A minibinder for an amine oxidase domain-containing protein from Asticcacaulis

The binder covered a patch of beta strands, with adjoining loops and helical turns, on an amine oxidase domain-containing protein from Asticcacaulis. All structures and effects here were computed, and binding was never measured.

Target sequence: MRTSLAIIGAGLAGLTAGQRLIRRGFHVDIFDKGRGPGGRMSTRRETLAGQNLHFDHGAQYFTVRDRRFAAQVKTWEAQGLVAPWPEAGPQAYTGTPMMCSPLVDMAQATGVRFGVRIDGMVRDAHGWHLVSDAGSFGPYDAAIVAIPAEQASELLRWPAPEMAAVAARQISQPCWTTLVALPAPMPGHPPVTRAQGPVLAWIAHNATKPGRADDNSWVLQSTPGWAQANLALDRETAARMMIAAWRETNGGDLPEPAFSRGHLWRYARSAGSGEGYLWSDSRQVGVCGDWLIGPRVEAAWLSGFRLADAMAPLRTGT

Starting binder sequence: MEFNYTREEFLRLLRRALREGDEIKIKRFREDGRRMALVYVYDPSKEPLYAKIIPDEDLERVLAE

Co-folded model of the target and the binder:
Amino acid sequence: MRTSLAIIGAGLAGLTAGQRLIRRGFHVDIFDKGRGPGGRMSTRRETLAGQNLHFDHGAQYFTVRDRRFAAQVKTWEAQGLVAPWPEAGPQAYTGTPMMCSPLVDMAQATGVRFGVRIDGMVRDAHGWHLVSDAGSFGPYDAAIVAIPAEQASELLRWPAPEMAAVAARQISQPCWTTLVALPAPMPGHPPVTRAQGPVLAWIAHNATKPGRADDNSWVLQSTPGWAQANLALDRETAARMMIAAWRETNGGDLPEPAFSRGHLWRYARSAGSGEGYLWSDSRQVGVCGDWLIGPRVEAAWLSGFRLADAMAPLRTGT
Amino acid sequence: MEFNYTREEFLRLLRRALREGDEIKIKRFREDGRRMALVYVYDPSKEPLYAKIIPDEDLERVLAE
């Protein structure tokens, strides 16, 4: 009988761990509260006047430093799931046709139960039971928690308080993101601007990324300091203020947006605990996520990768 | 078998925890139309932590005592 495990979270860390463990002969169930994969690599779809627009509203690009992640990126590139985006830098990549594309592929290959919010865990003599509003799942021989640090801290506070304490020490920086559709082109505006002012850190013509099907999607991201000072704004007010800051940098010459919407990433970036991953042999529970290494897409992948490798010998007699 | 409590043994532990003012966490949910509760009891000694899924009616009865 195969060793069974559950993974809570279908971001890049959870999907990477799941994929590796499935290949090692584990039975793996993956749960995510969202409607689709991606987490902070997600892509938002909006329909405007019959046209579908896609906005990469979280991570804008990623870079490659580790040889193991480089091998994964080469595979994704050969599949048409990522491509270079040199406007963001010489080693920058983005998902194609959307930032979430490689995660969608991984989720399909591993299987994910979307729309299931796991917010309770309990272990008995038969293993780990996971609880949602709609029921319980399990038992499992082991569990992996692959969600952001604050959520991991809340989930683990009771069943694994020492692991929850590691997560609770993380200090995350927030980010306001504004999605913008313009009614007309902006010739001469660069595809990427890293603003130096107090409000905007990033302006991207999302439509210029490889494989995008529209011409008028833009993404603005705030500085961490502005987001921290403005956590209480509603989405419409945050969007208006960020667009006003953009208009000011263009000498007041920005067309009225056909669409705009704000989105707060309260826990957008964490400096990283340095742990890499967590594993408790006595509890049979592990933790992975970018917040265990650093605020990079590669870090999420590496954290899941390393945890899976540490767990792979657990059932050598099977 | 570190969590080998019967339902009745767990309810006795829960009654003691309520009398002693120990911290308790409750997550209520439904399973196949039945009301259920995941109950954690924080032992001040931190060993052992008591936790079990029980029918909500059992939890409600203990809380009403």

The 65-residue binder laid three strands across this patch, where the target's hydrophobic Val122, Val131 and Trp158 lay among the charged Asp119, Arg123, Asp133 and Arg157. Every residue numbered above 100 belongs to the target, and the others to the binder. Each mutant was made from the baseline, the best design so far, and compared with it.

The first mutant combined Tyr42→Phe and Lys46→Gly. Tyr42, on the binder's second strand, rested against target Trp158, while Lys46, in a loop, had no lasting partner. Predicted affinity rose, and both swaps entered the baseline. Phe42 reached Arg157 as well as Trp158, and Gly46 grazed Arg157. Binder Pro48 settled against Trp158 and Pro161, and Tyr50 gained a backbone hydrogen bond to Trp158, although Glu23 and Lys25 left that ring. Shedding a hydroxyl and a positive charge may have eased the approach to Arg157, but neither swap was tested alone.

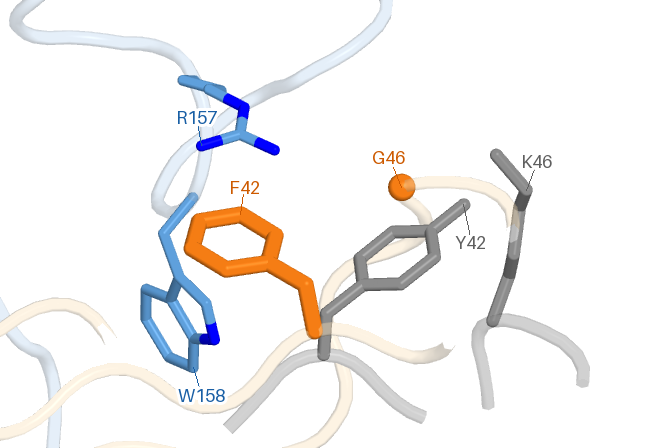
Tyr42→Phe and Lys46→Gly beside target Arg157 and Trp158, with old side chains gray, new ones orange and target residues blue. Dashes in these pictures mark polar contacts in a single prediction; a bond that most other predictions lack is treated as absent in the text.

Next came Lys25→Arg, Arg30→Met, Leu38→Phe and Tyr40→Gly. On the first strand, Lys25 brushed Glu154 and Arg30 bonded backbone to backbone with Gly135. On the second, Leu38 covered Gly120, Val122 and Val131, while Tyr40 touched Trp158 and hydrogen-bonded to the Met121 backbone. The mutant was predicted to bind far more weakly and was dropped. It could not be placed reliably on the target. Crowding at position 38 and removal of the tyrosine side chain were both plausible causes.

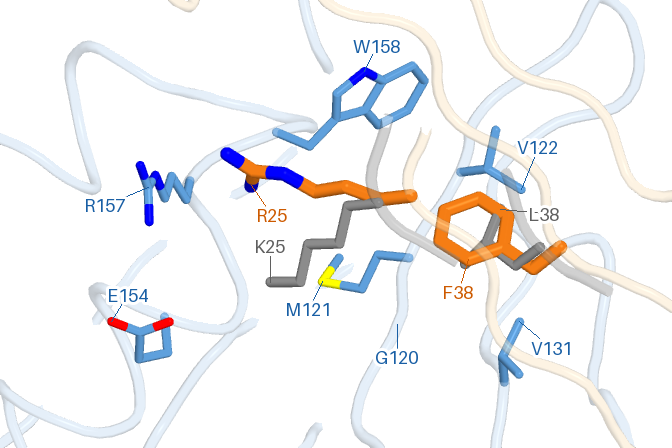
Leu38→Phe and Lys25→Arg, with target residues including Val122, Val131, Glu154 and Arg157.

Phe29→Leu and Ile53→Arg were tried together. Phe29, on the first strand, spanned Val131, Asp133, Gly135 and Ser136, and Ile53, on the third, sat against Val122 and Val131. A large predicted loss left the baseline unchanged. No trustworthy bound arrangement emerged, but leucine may have covered too little surface, or arginine may have brought an unpaired charge against the valines.

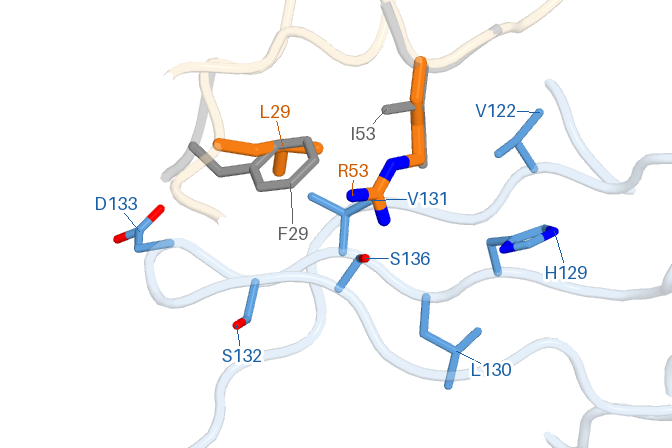
Ile53→Arg and Phe29→Leu superimposed on the baseline pose, near target Val122, Val131, Asp133 and Ser136.

Met1→Pro and Phe3→Ser altered the binder's N-terminal loop, where Met1 had no stable contact and Phe3 leaned on Arg123 and Asp124. The pair was predicted to improve binding and was carried forward. Pro1 now met Trp158, Glu2 lay against Arg123, and Ser3 formed a backbone-to-backbone hydrogen bond with that arginine. Since this bond did not use the serine hydroxyl, the benefit may have come from how the main chain could lie.

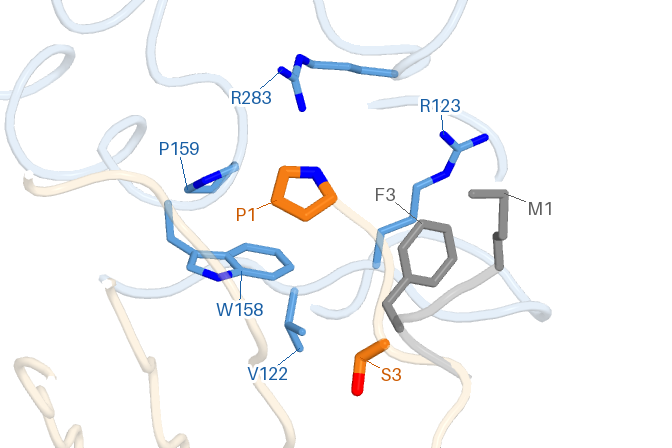
Met1→Pro and Phe3→Ser near target Arg123 and Trp158, with the old binder superimposed on the new pose.

Asn4→Val and Pro48→Phe both fell in loops. Asn4 touched Ala125 and hydrogen-bonded to its backbone, and Pro48 nestled against Trp158 and Pro161. Predicted affinity fell sharply, and neither swap was kept. The binder's placement became uncertain. Valine has no side-chain group for hydrogen bonding, and phenylalanine lacks proline's backbone constraint, so either loop could have been unsettled.

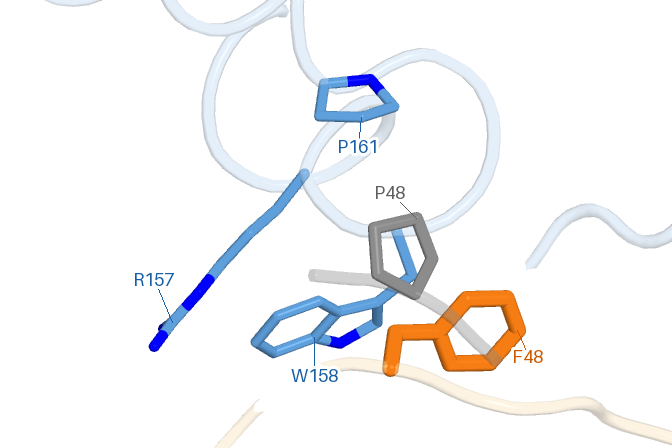
Pro48→Phe beside target Arg157, Trp158 and Pro161.

Another mutant carried Glu23→Gln, Arg30→Pro, Phe42→Ile and Pro48→Gly. Glu23, on the first strand, made a salt bridge with Arg157, and the Arg30 backbone bonded to Asp133 and Gly135. Phe42 and Pro48 both contacted Trp158. The swaps were predicted to impair binding severely and were discarded. Gln23 held no partner, Pro30 merely rested on Ala134, Ile42 kept Trp158 but lost Arg157, and Gly48 hardly reached Trp158. Glutamine has no charge and proline no backbone NH, so lost polar bonds probably compounded the thinner packing.

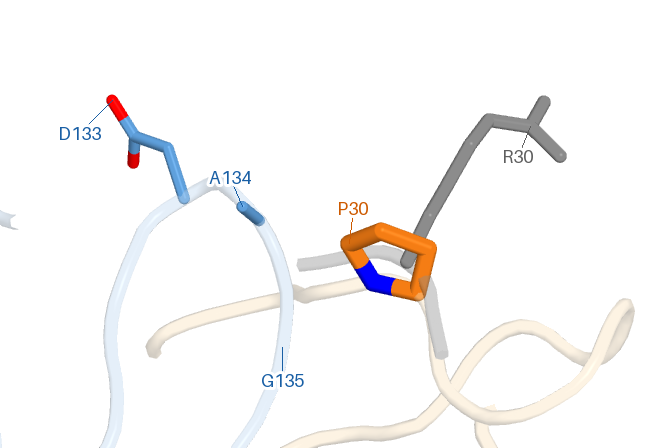
Arg30→Pro beside target Asp133, Ala134 and Gly135.

Pro1→Asp replaced a partner of Trp158, while Lys52→Val changed a third-strand residue that only skimmed Val122. The result was a large predicted loss, and the baseline stood. Val52 skimmed Val122 as before, but Asp1 left the tryptophan for a faint contact with Ala125, and Ser3 lost its main-chain pairing with Arg123, though it still bonded to that backbone. This suggested that a carboxylate suited the tryptophan's surface poorly.

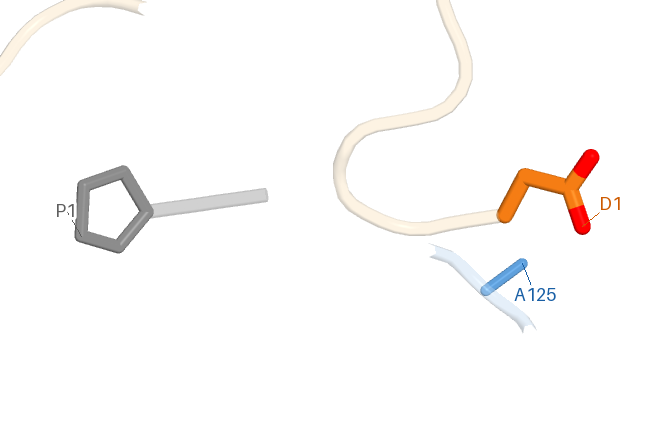
Pro1→Asp near target Ala125, with the old binder superimposed on the new pose.

Glu2→Trp, Phe29→Leu, Leu38→Ile and Pro48→Leu followed. Glu2 had lain against Arg123, Phe29 and Leu38 around Val131, and Pro48 against Trp158 and Pro161. This mutant was predicted to bind much more weakly and was set aside. The binder shifted on the target. Trp2 spread over Arg123, Asp124 and Ala125, but Leu29 touched only Asp119 and Val131, Ile38 lost Val131, and Leu48 came free. Pro1, Ser3 and Asn4 also lost interactions. Broader contact at one position apparently could not offset a disturbed overall fit.

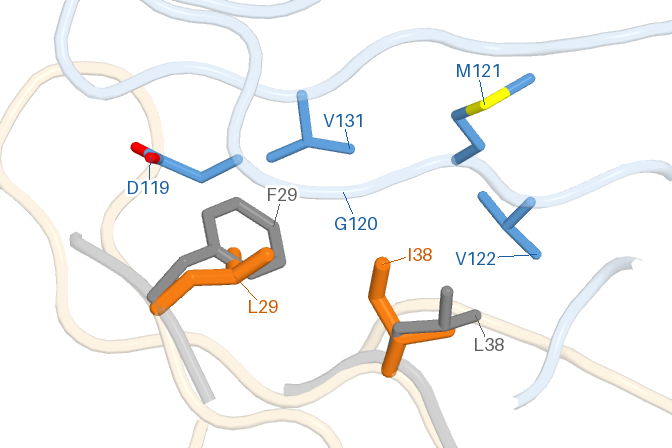
Phe29→Leu and Leu38→Ile near target Asp119, Gly120, Val122 and Val131, with the old binder superimposed on the new pose.

Lys25→Arg was then paired with Tyr50→Lys. Lys25 sat close to the like-charged Arg157, and Tyr50, on the third strand, made a backbone hydrogen bond to Trp158. Predicted affinity fell steeply, so the baseline remained. Arg25 bonded to the Glu154 backbone but still faced Arg157, while Lys50 kept only a glancing contact with Trp158. The mutant added positive charge and lost the bond at position 50, either of which might have hurt.

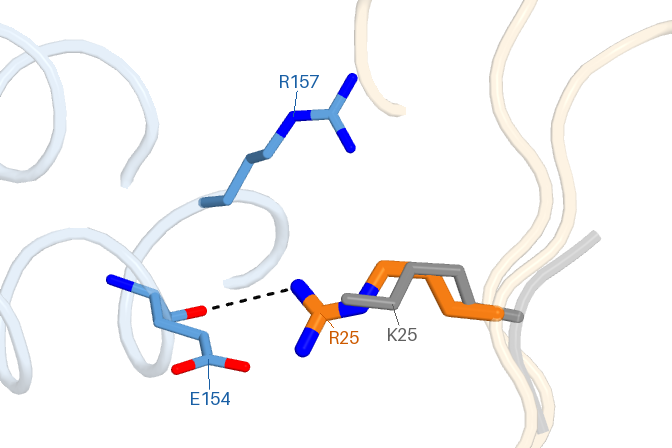
Lys25→Arg beside target Glu154 and Arg157.

The next mutant combined Lys25→Glu, Glu31→Gln, Val41→Ile and Pro44→Arg. Lys25 still neighboured Arg157, and Glu31, on the same strand, hydrogen-bonded to Ser136. Val41, on the second strand, brushed Trp158, and the loop residue Pro44 had no regular partner. The mutant was predicted to bind more tightly and became the baseline. Glu25 formed a salt bridge with Arg157, while contacts at the other three positions were unchanged. Elsewhere, binder Lys27 gained Gly120 and Arg30 lost its backbone bonds. Turning repulsion into attraction was the likeliest explanation, although no mutant isolated it.

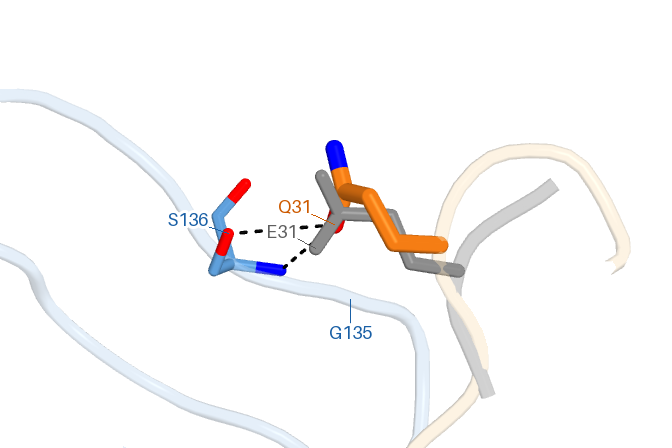
Glu31→Gln beside target Gly135 and Ser136.

Phe42→Gln and Pro48→Leu replaced two rings that rested on Trp158 and also touched Arg157 and Pro161, respectively. The predicted loss was large, and the pair was rejected. Gln42 retained only Trp158, Leu48 made no persistent contact, and binder Pro1 and Tyr50 lost their holds on the tryptophan. Flexible side chains seemed unable to reproduce the fit of the rings.

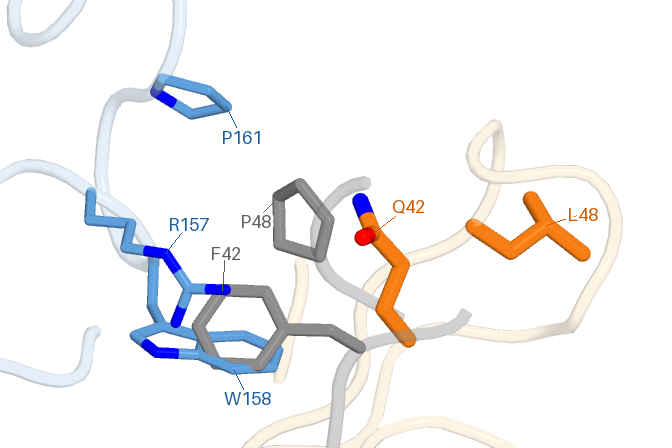
Phe42→Gln and Pro48→Leu beside target Arg157, Trp158 and Pro161.

Glu2→Asp shortened a residue that now both lay against Arg123 and formed a salt bridge with it, and Ala51→Val enlarged a third-strand contact with Trp158. Together they were predicted to impair binding greatly, and neither was retained. Asp2 lost Arg123, Val51 met Val122 instead of Trp158, and Glu23 lost its bridge to Arg157. Aspartate may have lacked the reach despite its matching charge, or valine may have pushed the binder out of position.

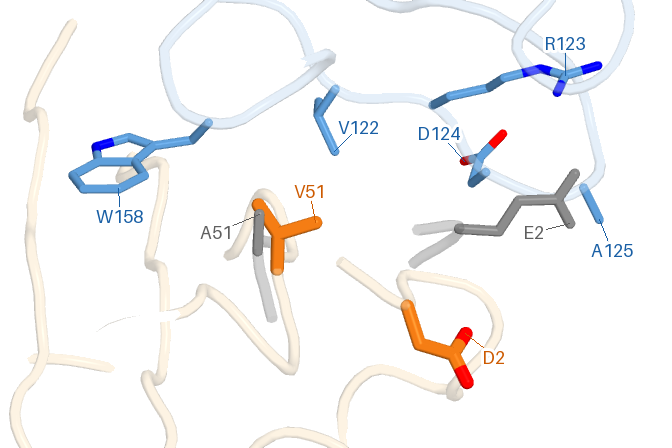
Ala51→Val and Glu2→Asp, with target residues including Val122, Arg123 and Trp158.

Glu2→Gly changed the same partner of Arg123, alongside Gly46→Asp in the loop grazing Arg157. Predicted affinity fell a long way, and the baseline held. Asp46 gained a salt bridge with Arg157, but Gly2 only brushed Trp158. Another acid at an arginine already served by Glu23 and Glu25 perhaps could not repay the loss at Arg123, and the loop may also have needed glycine's flexibility.

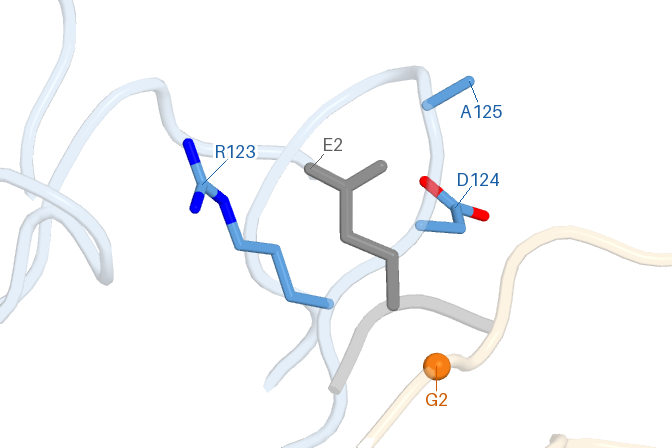
Glu2→Gly beside target Arg123, Asp124 and Ala125.

Glu2→Lys and Glu23→Pro replaced acids paired with Arg123 and Arg157, respectively. The mutant was predicted to bind far more weakly and was not adopted. Lys2 scarcely touched Arg123, and Pro23 had no settled contact. The missing salt bridges probably mattered, and proline may also have distorted the first strand.

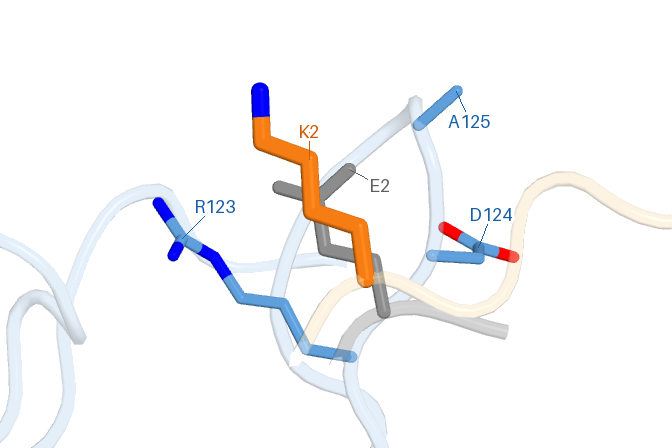
Glu2→Lys beside target Arg123, Asp124 and Ala125.

Lys27→Tyr came with Ile53→Phe. Lys27, on the first strand, lay along Asp119 and Gly120 and hydrogen-bonded to the Asp119 backbone, while Ile53 covered Val122 and Val131. A large predicted loss followed, and the baseline stayed. With no dependable pose, contacts could not explain the result, though either aromatic ring might have been too bulky.

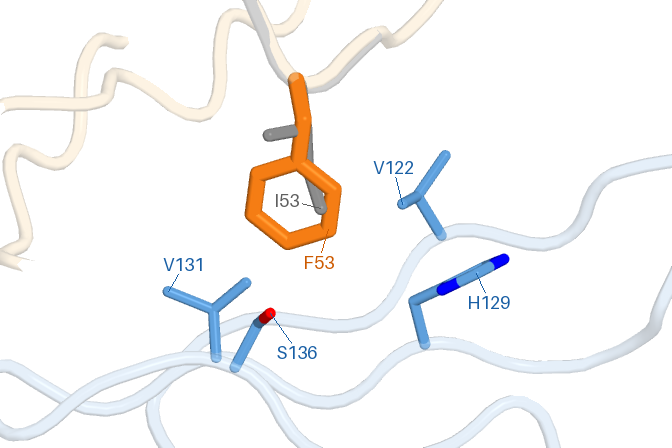
Ile53→Phe superimposed on the baseline pose, near target Val122, His129, Val131 and Ser136.

The best design overall carried Met1→Pro, Phe3→Ser, Lys25→Glu, Glu31→Gln, Val41→Ile, Tyr42→Phe, Pro44→Arg and Lys46→Gly. It was predicted to bind far more tightly than the starting binder, with a confidently modelled interface.

Final binder sequence: PESNYTREEFLRLLRRALREGDEIEIKRFRQDGRRMALVYIFDRSGEPLYAKIIPDEDLERVLAE

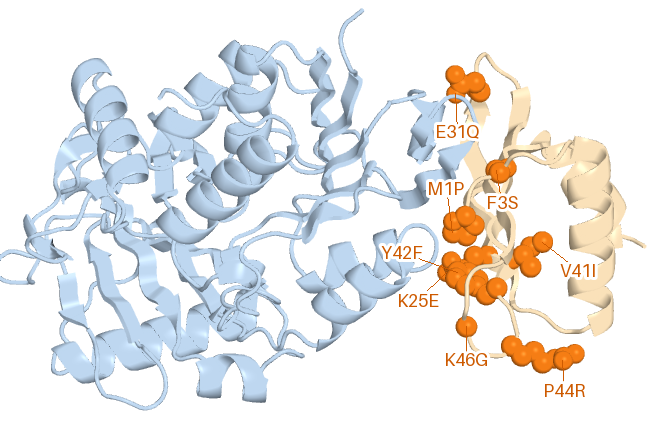
The whole final complex, with the target pale blue, the binder pale orange and side chains that differ from the start as orange spheres.

Because swaps always came in groups, the preferences at single positions remained inferences. Around target Trp158, the predictions favored closely fitting rings and small side chains: binder Pro1, Tyr40, Phe42, Pro48 and Ala51. Over the patch formed by target Val122 and Val131, they favored the medium-sized aliphatic Leu38 and Ile53, flanked by aromatic Phe29. They also favored glutamates facing the target's arginines, with Glu2 at Arg123 and Glu23 and Glu25 at Arg157. Hydrogen bonds from binder Ser3, Asn4, Lys27, Gln31 and Tyr40 to the target backbone completed the interface.

The predictions disfavored mutants that replaced Glu2, Phe42 or Pro48, put large aromatics or a positive charge against the valines, or introduced proline into the first strand. They leaned toward matching charge at the arginines while preserving the close fit around the tryptophan and valines.